Side-chain changes in a minibinder against a transthyretin-related protein

The target, a transthyretin-related family domain protein from Aphelenchoididae: MLKGLVFVSLIACAIAEDKYMSAIATRSTKVEGHLRCGVEPLANVHVRLFRTASEDLNEVISSGKTDDKGRFSAEGDTSRFEGDQSAIDPYLRIYHKCDEEETKSGYRRVELRYPREFVTLGRVPRRTFNIGILNMEVIYPNEKRQKVLEGVN

The starting design, a helical minibinder of 87 residues: DEEKVLEIVKIFLQQLENGLFKDLKEENYTPEDILDHLVDLLIEYFGFSEEEAERIKEILRKDLKAYFEYGKSPEEVLEDFKEILSQ

This is the structural model for those sequences.
Amino acid sequence: MLKGLVFVSLIACAIAEDKYMSAIATRSTKVEGHLRCGVEPLANVHVRLFRTASEDLNEVISSGKTDDKGRFSAEGDTSRFEGDQSAIDPYLRIYHKCDEEETKSGYRRVELRYPREFVTLGRVPRRTFNIGILNMEVIYPNEKRQKVLEGVN
Amino acid sequence: DEEKVLEIVKIFLQQLENGLFKDLKEENYTPEDILDHLVDLLIEYFGFSEEEAERIKEILRKDLKAYFEYGKSPEEVLEDFKEILSQ
Repeated sequence: MLKGLVFVSLIACAIAEDKYMSAIATRSTKVEGHLRCGVEPLANVHVRLFRTASEDLNEVISSGKTDDKGRFSAEGDTSRFEGDQSAIDPYLRIYHKCDEEETKSGYRRVELRYPREFVTLGRVPRRTFNIGILNMEVIYPNEKRQKVLEGVN
Repeated sequence: DEEKVLEIVKIFLQQLENGLFKDLKEENYTPEDILDHLVDLLIEYFGFSEEEAERIKEILRKDLKAYFEYGKSPEEVLEDFKEILSQ
């Protein structure tokens, strides 16, 4: 009887410790901005926030699109990542068709790395990185062509 | 429950020194960032009020400074936590 109560208590403690390990390691971040194509807002632009520089879609921590005024907000955390893979080195990727026909295959891809000081230790971001207003007519230095945009929307 | 709070704090401090948090120094997290995170965990899991959490944060700041600057052990910090929580 007493050994059974101790055994149940030990199991409950072990489950609680596993639960807290993910919470202790979790980082989070939030980014927002406005996108334009010249003077016009650039709506329905796909954005992805990555935990780290990677082409692996498993590293995406937030996805979204700009609204009809070209505004977006992306917020993500690493609660689903294990062990030492919960750190964030934040990369925002913007996939758009400014100055292109909608039927043209693929997207212009712009990548922004922003400072780690906007990464919060914890599940809820305490700071937001604001990229301001970005004119996507500009060909940015790290711009690439993304032929296929899978697993978004 | 006080026992579960102490266990979370112990695990947290041990991770600061030996495990999952070894990258925190590389990421430039400050003692204040660590305190904010610990307090948020206490609120989320144990329902501390914001006033209680801020009080705990003030008390713990001194101990974490001693830990980072003077080599105070995690066990010593935990013993201080136990004393504070029993008041």

The site on the target combines a helical stretch, bearing Tyr20, Ala23 and Ile24, with loops that present Leu121, Arg27, Arg123 and Arg126. The binder covers the nonpolar residues and meets the arginines with acidic side chains. All structures and binding outcomes here come from prediction, and none has been measured. Each mutant is made from the best design so far, called the parent sequence.

The first change is Leu41Phe, in the binder's third helix, where leucine rests against target Ala23 and Ile24. This mutant is predicted to bind about as tightly as the parent sequence, which stays in place. The ring keeps target Ile24 and trades Ala23 for Tyr20, suggesting room for a larger nonpolar group but little reward for it.

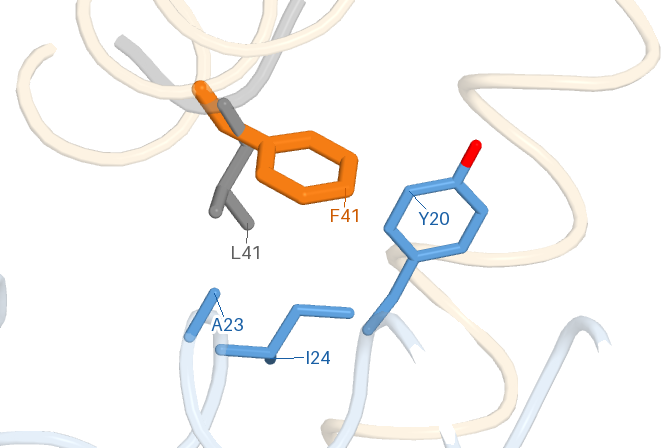
Leu41Phe beside target Tyr20, Ala23 and Ile24, with the old side chain gray, the new one orange and target residues blue. Here and below, any dashes link polar atoms that lie close in one sampled model; the text follows the consensus of the predictions, so the two can differ.

Asp33Trp and Leu41Tyr come together in the third helix. The aspartate only grazes target Leu121, while the leucine contacts target Ala23 and Ile24. The mutant shows far poorer predicted binding. It has no reliable bound arrangement, so contacts cannot tell us whether the bulky tryptophan, the tyrosine hydroxyl or both are responsible.

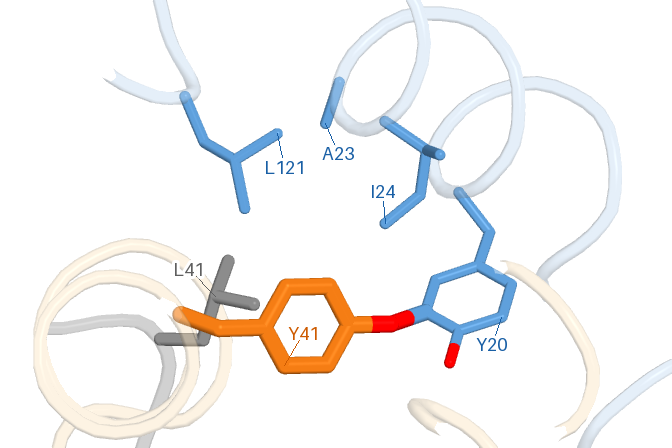
Leu41Tyr with target Tyr20, Ala23, Ile24 and Leu121.

His37Met replaces a third-helix histidine that hydrogen-bonds to the backbone of target Ile24 and lies against Ile24, Leu121 and Gly122. The mutant loses much of its computed affinity and cannot be placed with confidence. Methionine offers nonpolar bulk, but probably cannot replace the ring's hydrogen bond.

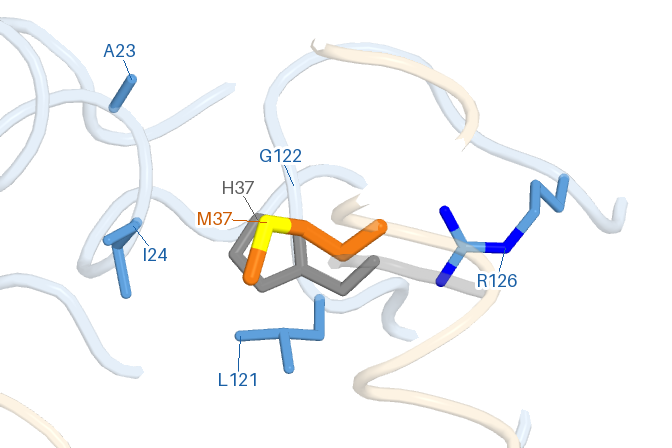
His37Met with target Ala23, Ile24, Leu121 and Gly122.

His37Gln puts an amide in place of the same histidine, between the target's helix and its Leu121 loop. Predicted binding strength is far lower than for the parent sequence, again without a trustworthy pose. Glutamine can donate hydrogen bonds, so the position seems to need the shape and rigidity of the ring as well as its polarity.

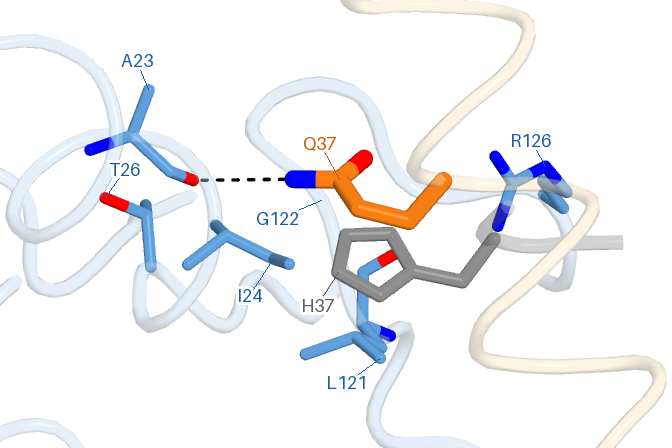
His37Gln with target Ile24, Thr26, Leu121 and Gly122.

The next mutant pairs Phe12Ala in the first helix with Ile34Met in the third. The phenylalanine touches target Ile24, and the isoleucine just reaches target Leu121. This version is expected to bind far less tightly, and no dependable complex emerges. Removing the ring may leave a cavity beside target Ile24, although the effects of the two changes cannot be separated.

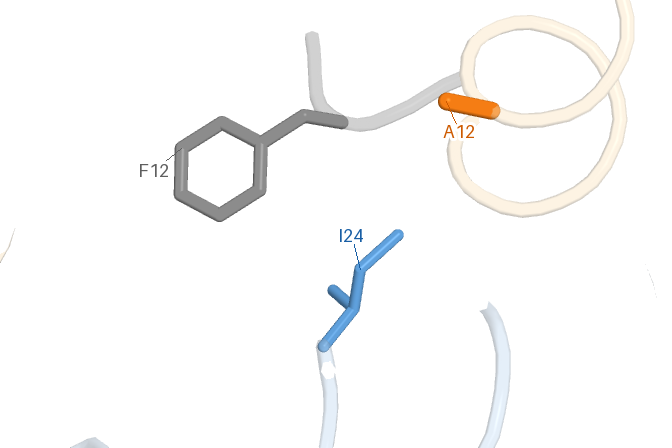
Phe12Ala near target Ile24, with the mutant laid onto the parent sequence's pose.

His37Thr and Leu41Trp alter two binder residues a helical turn apart, both touching target Ile24. The mutant shows much poorer modelled binding, and its placement is uncertain. Losing the histidine could suffice, given the earlier results, so we learn little about tryptophan itself.

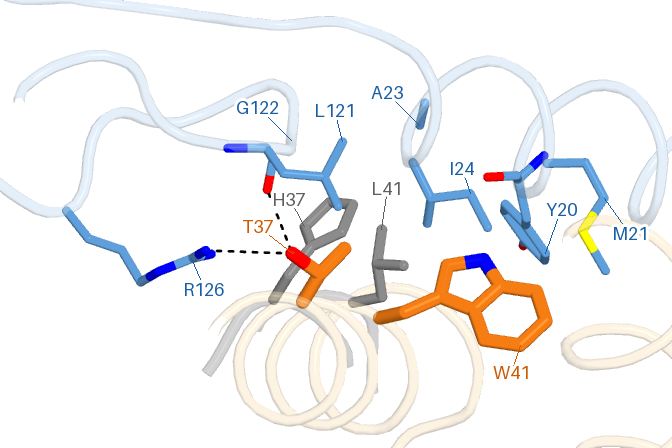
His37Thr and Leu41Trp with target Tyr20, Ala23, Ile24 and Leu121.

Ile11Tyr changes a first-helix contact with target Ile24, while Leu20Arg changes a second-helix contact with target Ala25 and Gly83. The mutant is predicted to lose affinity. The tyrosine touches target Glu17 and Ile24, the arginine shifts to target Met21, and binder Asp23 gains a salt bridge to target Arg27. These new contacts may not repay the cost of putting more polar groups where hydrocarbon sat, but neither change is tested alone.

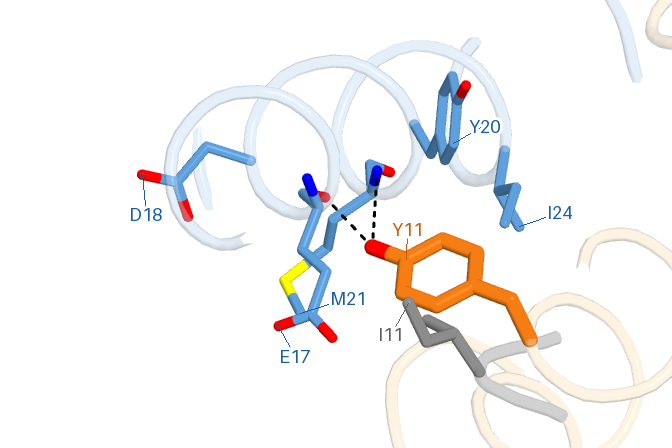
Ile11Tyr with target Glu17, Tyr20, Met21 and Ile24.

Leu24Phe enlarges a second-helix residue that leans on target Leu121. Computed binding strength seems level with the parent sequence, so the change is not kept. The ring contacts target Arg27 as well as Leu121, and binder Ile34 also settles against that leucine. The extra bulk apparently fits without adding much.

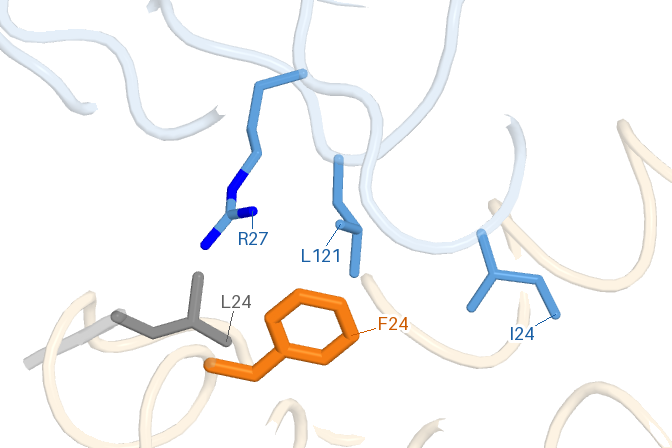
Leu24Phe with target Ile24, Arg27 and Leu121.

Tyr29Phe removes the hydroxyl from a binder loop residue that touches target Leu121. This mutant is predicted to bind far more tightly and becomes the parent sequence. The ring now lies against target Arg27, Val119, Thr120 and Leu121. A hydroxyl is costly to bury without a partner, so its removal probably lets the ring nestle closer to the target's loops.

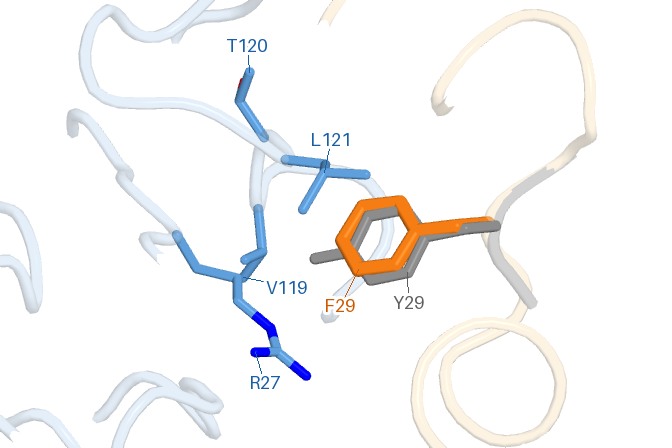
Tyr29Phe with target Arg27, Val119, Thr120 and Leu121.

Ile8Leu and Asp36Asn follow. The first-helix isoleucine touches target Tyr20, and the third-helix aspartate makes a backbone hydrogen bond to target Arg126. The mutant shows better predicted binding, and both changes join Phe29 in the parent sequence. Leucine still meets target Tyr20, while asparagine rests against target Arg126 without the hydrogen bond. The contacts do not explain the gain, and either change could supply it.

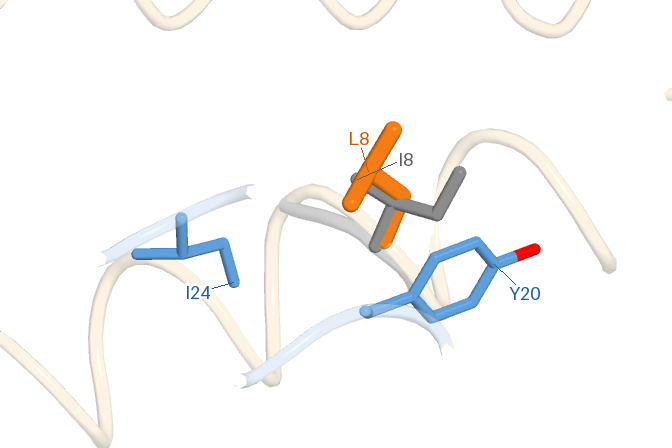
Ile8Leu with target Tyr20 and Ile24.

Ile56Tyr lies in the binder's fourth helix, where isoleucine has no consistent contact with the target. The mutant loses computed affinity. Tyrosine makes no lasting contact either, but target Tyr20 now meets binder Phe46 in place of Leu8. The larger side chain may act indirectly, by shifting how the binder's helices fit together.

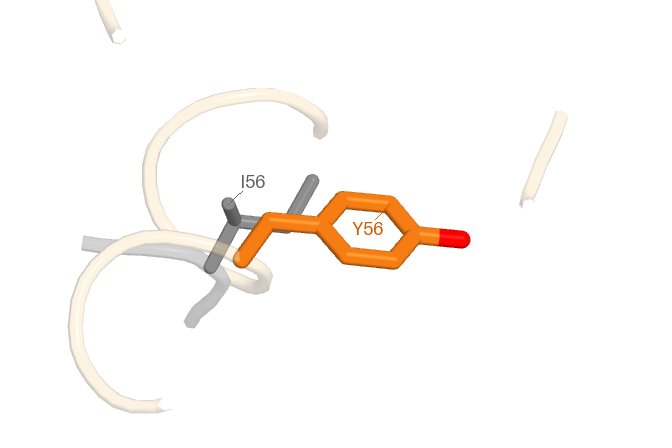
Ile56Tyr, with no target residue near enough to be drawn.

Leu41Ile swaps the leucine against target Ala23 and Ile24 for its isomer. Predicted binding strength is far lower than for the parent sequence. Isoleucine touches the same residues, so the contacts leave the loss unexplained. Both leucine and the tolerated phenylalanine branch farther from the backbone, which suggests that isoleucine's branch at the beta carbon crowds its neighbors or strains the helix.

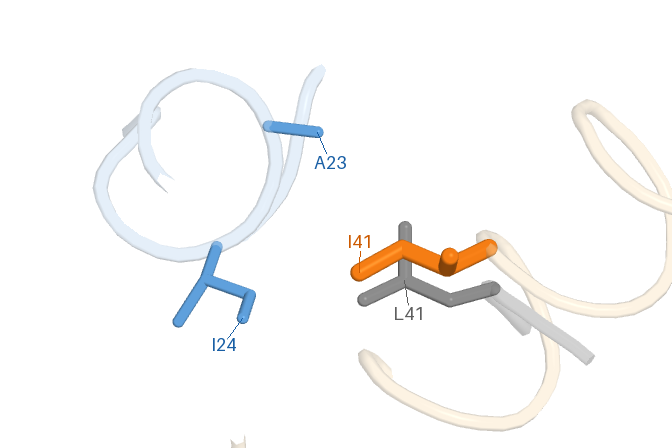
Leu41Ile with target Ala23 and Ile24.

Phe46Glu places a charge in the third helix, where phenylalanine now only brushes target Tyr20. This mutant is expected to bind less tightly. Yet the glutamate forms a salt bridge with target Lys19 and both touches and hydrogen-bonds to target Tyr20. Stripping water from the carboxylate may cost more than these bonds return, or the ring may support the binder's own packing.

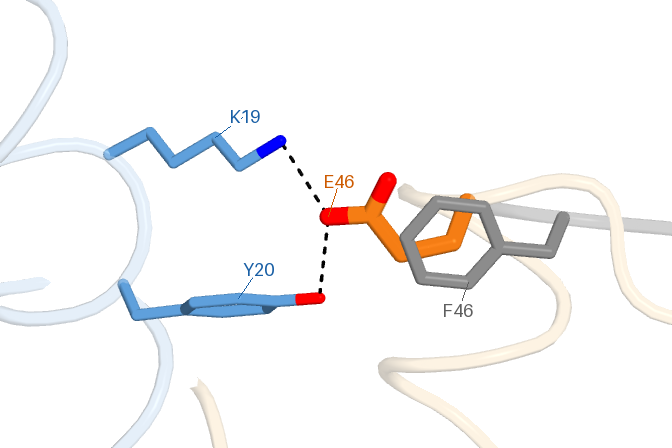
Phe46Glu with target Lys19 and Tyr20.

Lys4Glu, in the first helix, comes with Phe46Tyr, and both original residues make only glancing contact with target Tyr20. The mutant shows essentially unchanged predicted binding and is not carried forward. The glutamate remains marginal, while the new tyrosine hydrogen-bonds to target Tyr20. This fits a preference for a ring at binder position 46, though the two changes could offset each other.

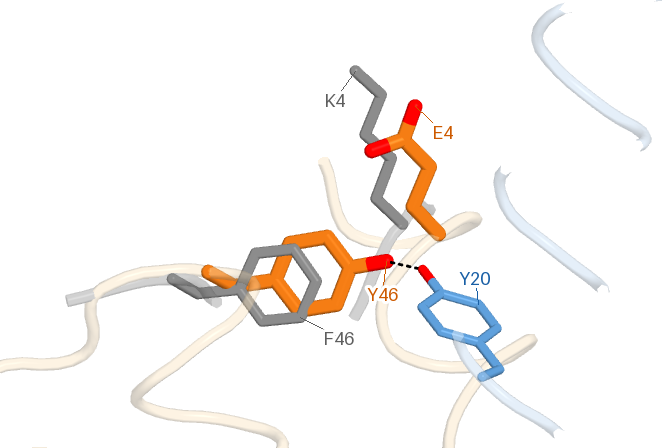
Phe46Tyr and Lys4Glu with target Tyr20.

Leu24Met is paired with Phe29Tyr. The leucine touches target Leu121, and the phenylalanine spans target Arg27, Val119, Thr120 and Leu121. The mutant loses modelled affinity. Methionine holds no steady contact, tyrosine retains only target Leu121, and binder His37 loses a hydrogen bond that the parent sequence makes to the backbone of target Ala23. The result agrees with the hydroxyl being unwelcome, though methionine may contribute.

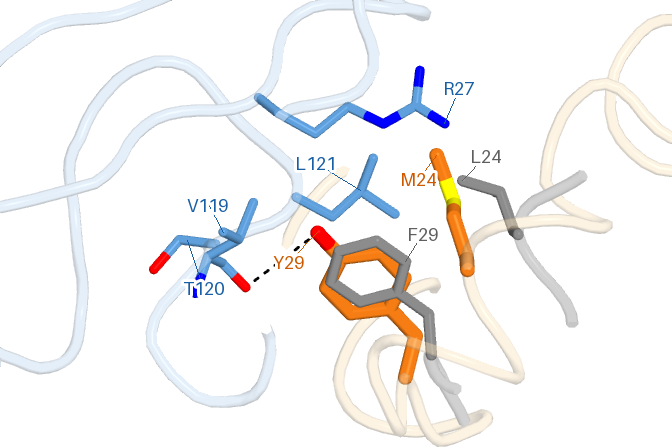
Phe29Tyr and Leu24Met with target Arg27, Val119, Thr120 and Leu121.

Phe12Tyr and Leu41Ile both alter residues lying against target Ile24, with the leucine also touching target Ala23. Computed binding strength is far below that of the parent sequence. Both new side chains keep the old partners, so the contacts offer no explanation. Leu41Ile alone already causes a large predicted loss, which leaves the effect of Phe12Tyr unknown.

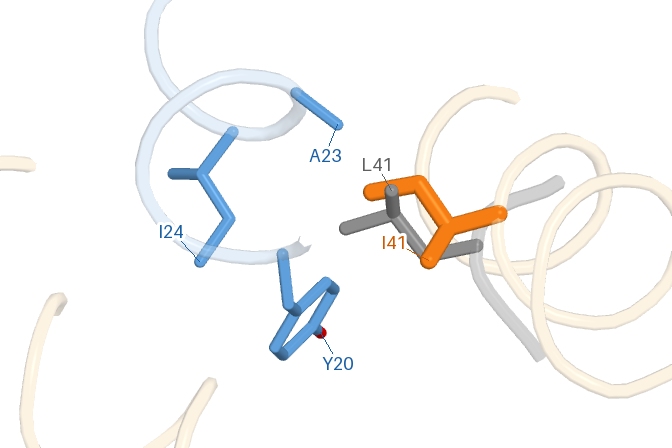
Leu41Ile with target Tyr20, Ala23 and Ile24, with the old binder laid onto the new pose.

The best design overall carries Ile8Leu, Tyr29Phe and Asp36Asn. It has a confidently modelled interface and is predicted to bind far better than the starting design.

Its sequence is: DEEKVLELVKIFLQQLENGLFKDLKEENFTPEDILNHLVDLLIEYFGFSEEEAERIKEILRKDLKAYFEYGKSPEEVLEDFKEILSQ

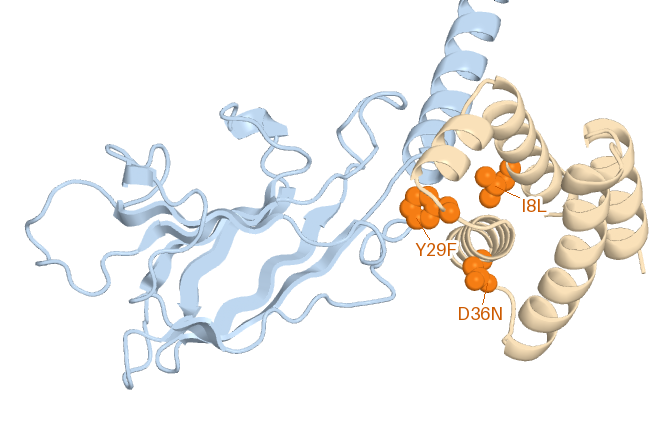
The whole final complex, with the target pale blue, the binder pale orange and the side chains that differ from the start as orange spheres.

For this target, the predictions favor a binder that covers the helix around target Tyr20, Ala23 and Ile24 with largely nonpolar side chains, here binder Leu8, Ile11, Phe12, Leu41 and Tyr45. Binder position 37 calls for histidine, which bonds to that helix's backbone while touching the neighboring loop. Position 29 does best with phenylalanine against target Arg27 and Val119 to Leu121, the clearest gain from a single change. Binder positions 24 and 41 accept leucine or phenylalanine, and Leu8 and Asn36 are favored as a pair. Binder Glu27, Asp40 and Glu44 form salt bridges with target Arg27, Arg126 and Arg123, respectively, although no mutant tests their worth.

On the binder, the predictions argue against replacing His37, restoring the hydroxyl at 29, or placing isoleucine at 41, glutamate at 46 or tyrosine at 56. Shrinking Phe12 and making positions 11 and 20 more polar are also suspect, though that evidence comes only from paired changes. Added hydrogen bonds and salt bridges do not by themselves improve predicted binding here, and a close fit of nonpolar side chains around the binder's histidine appears to matter more.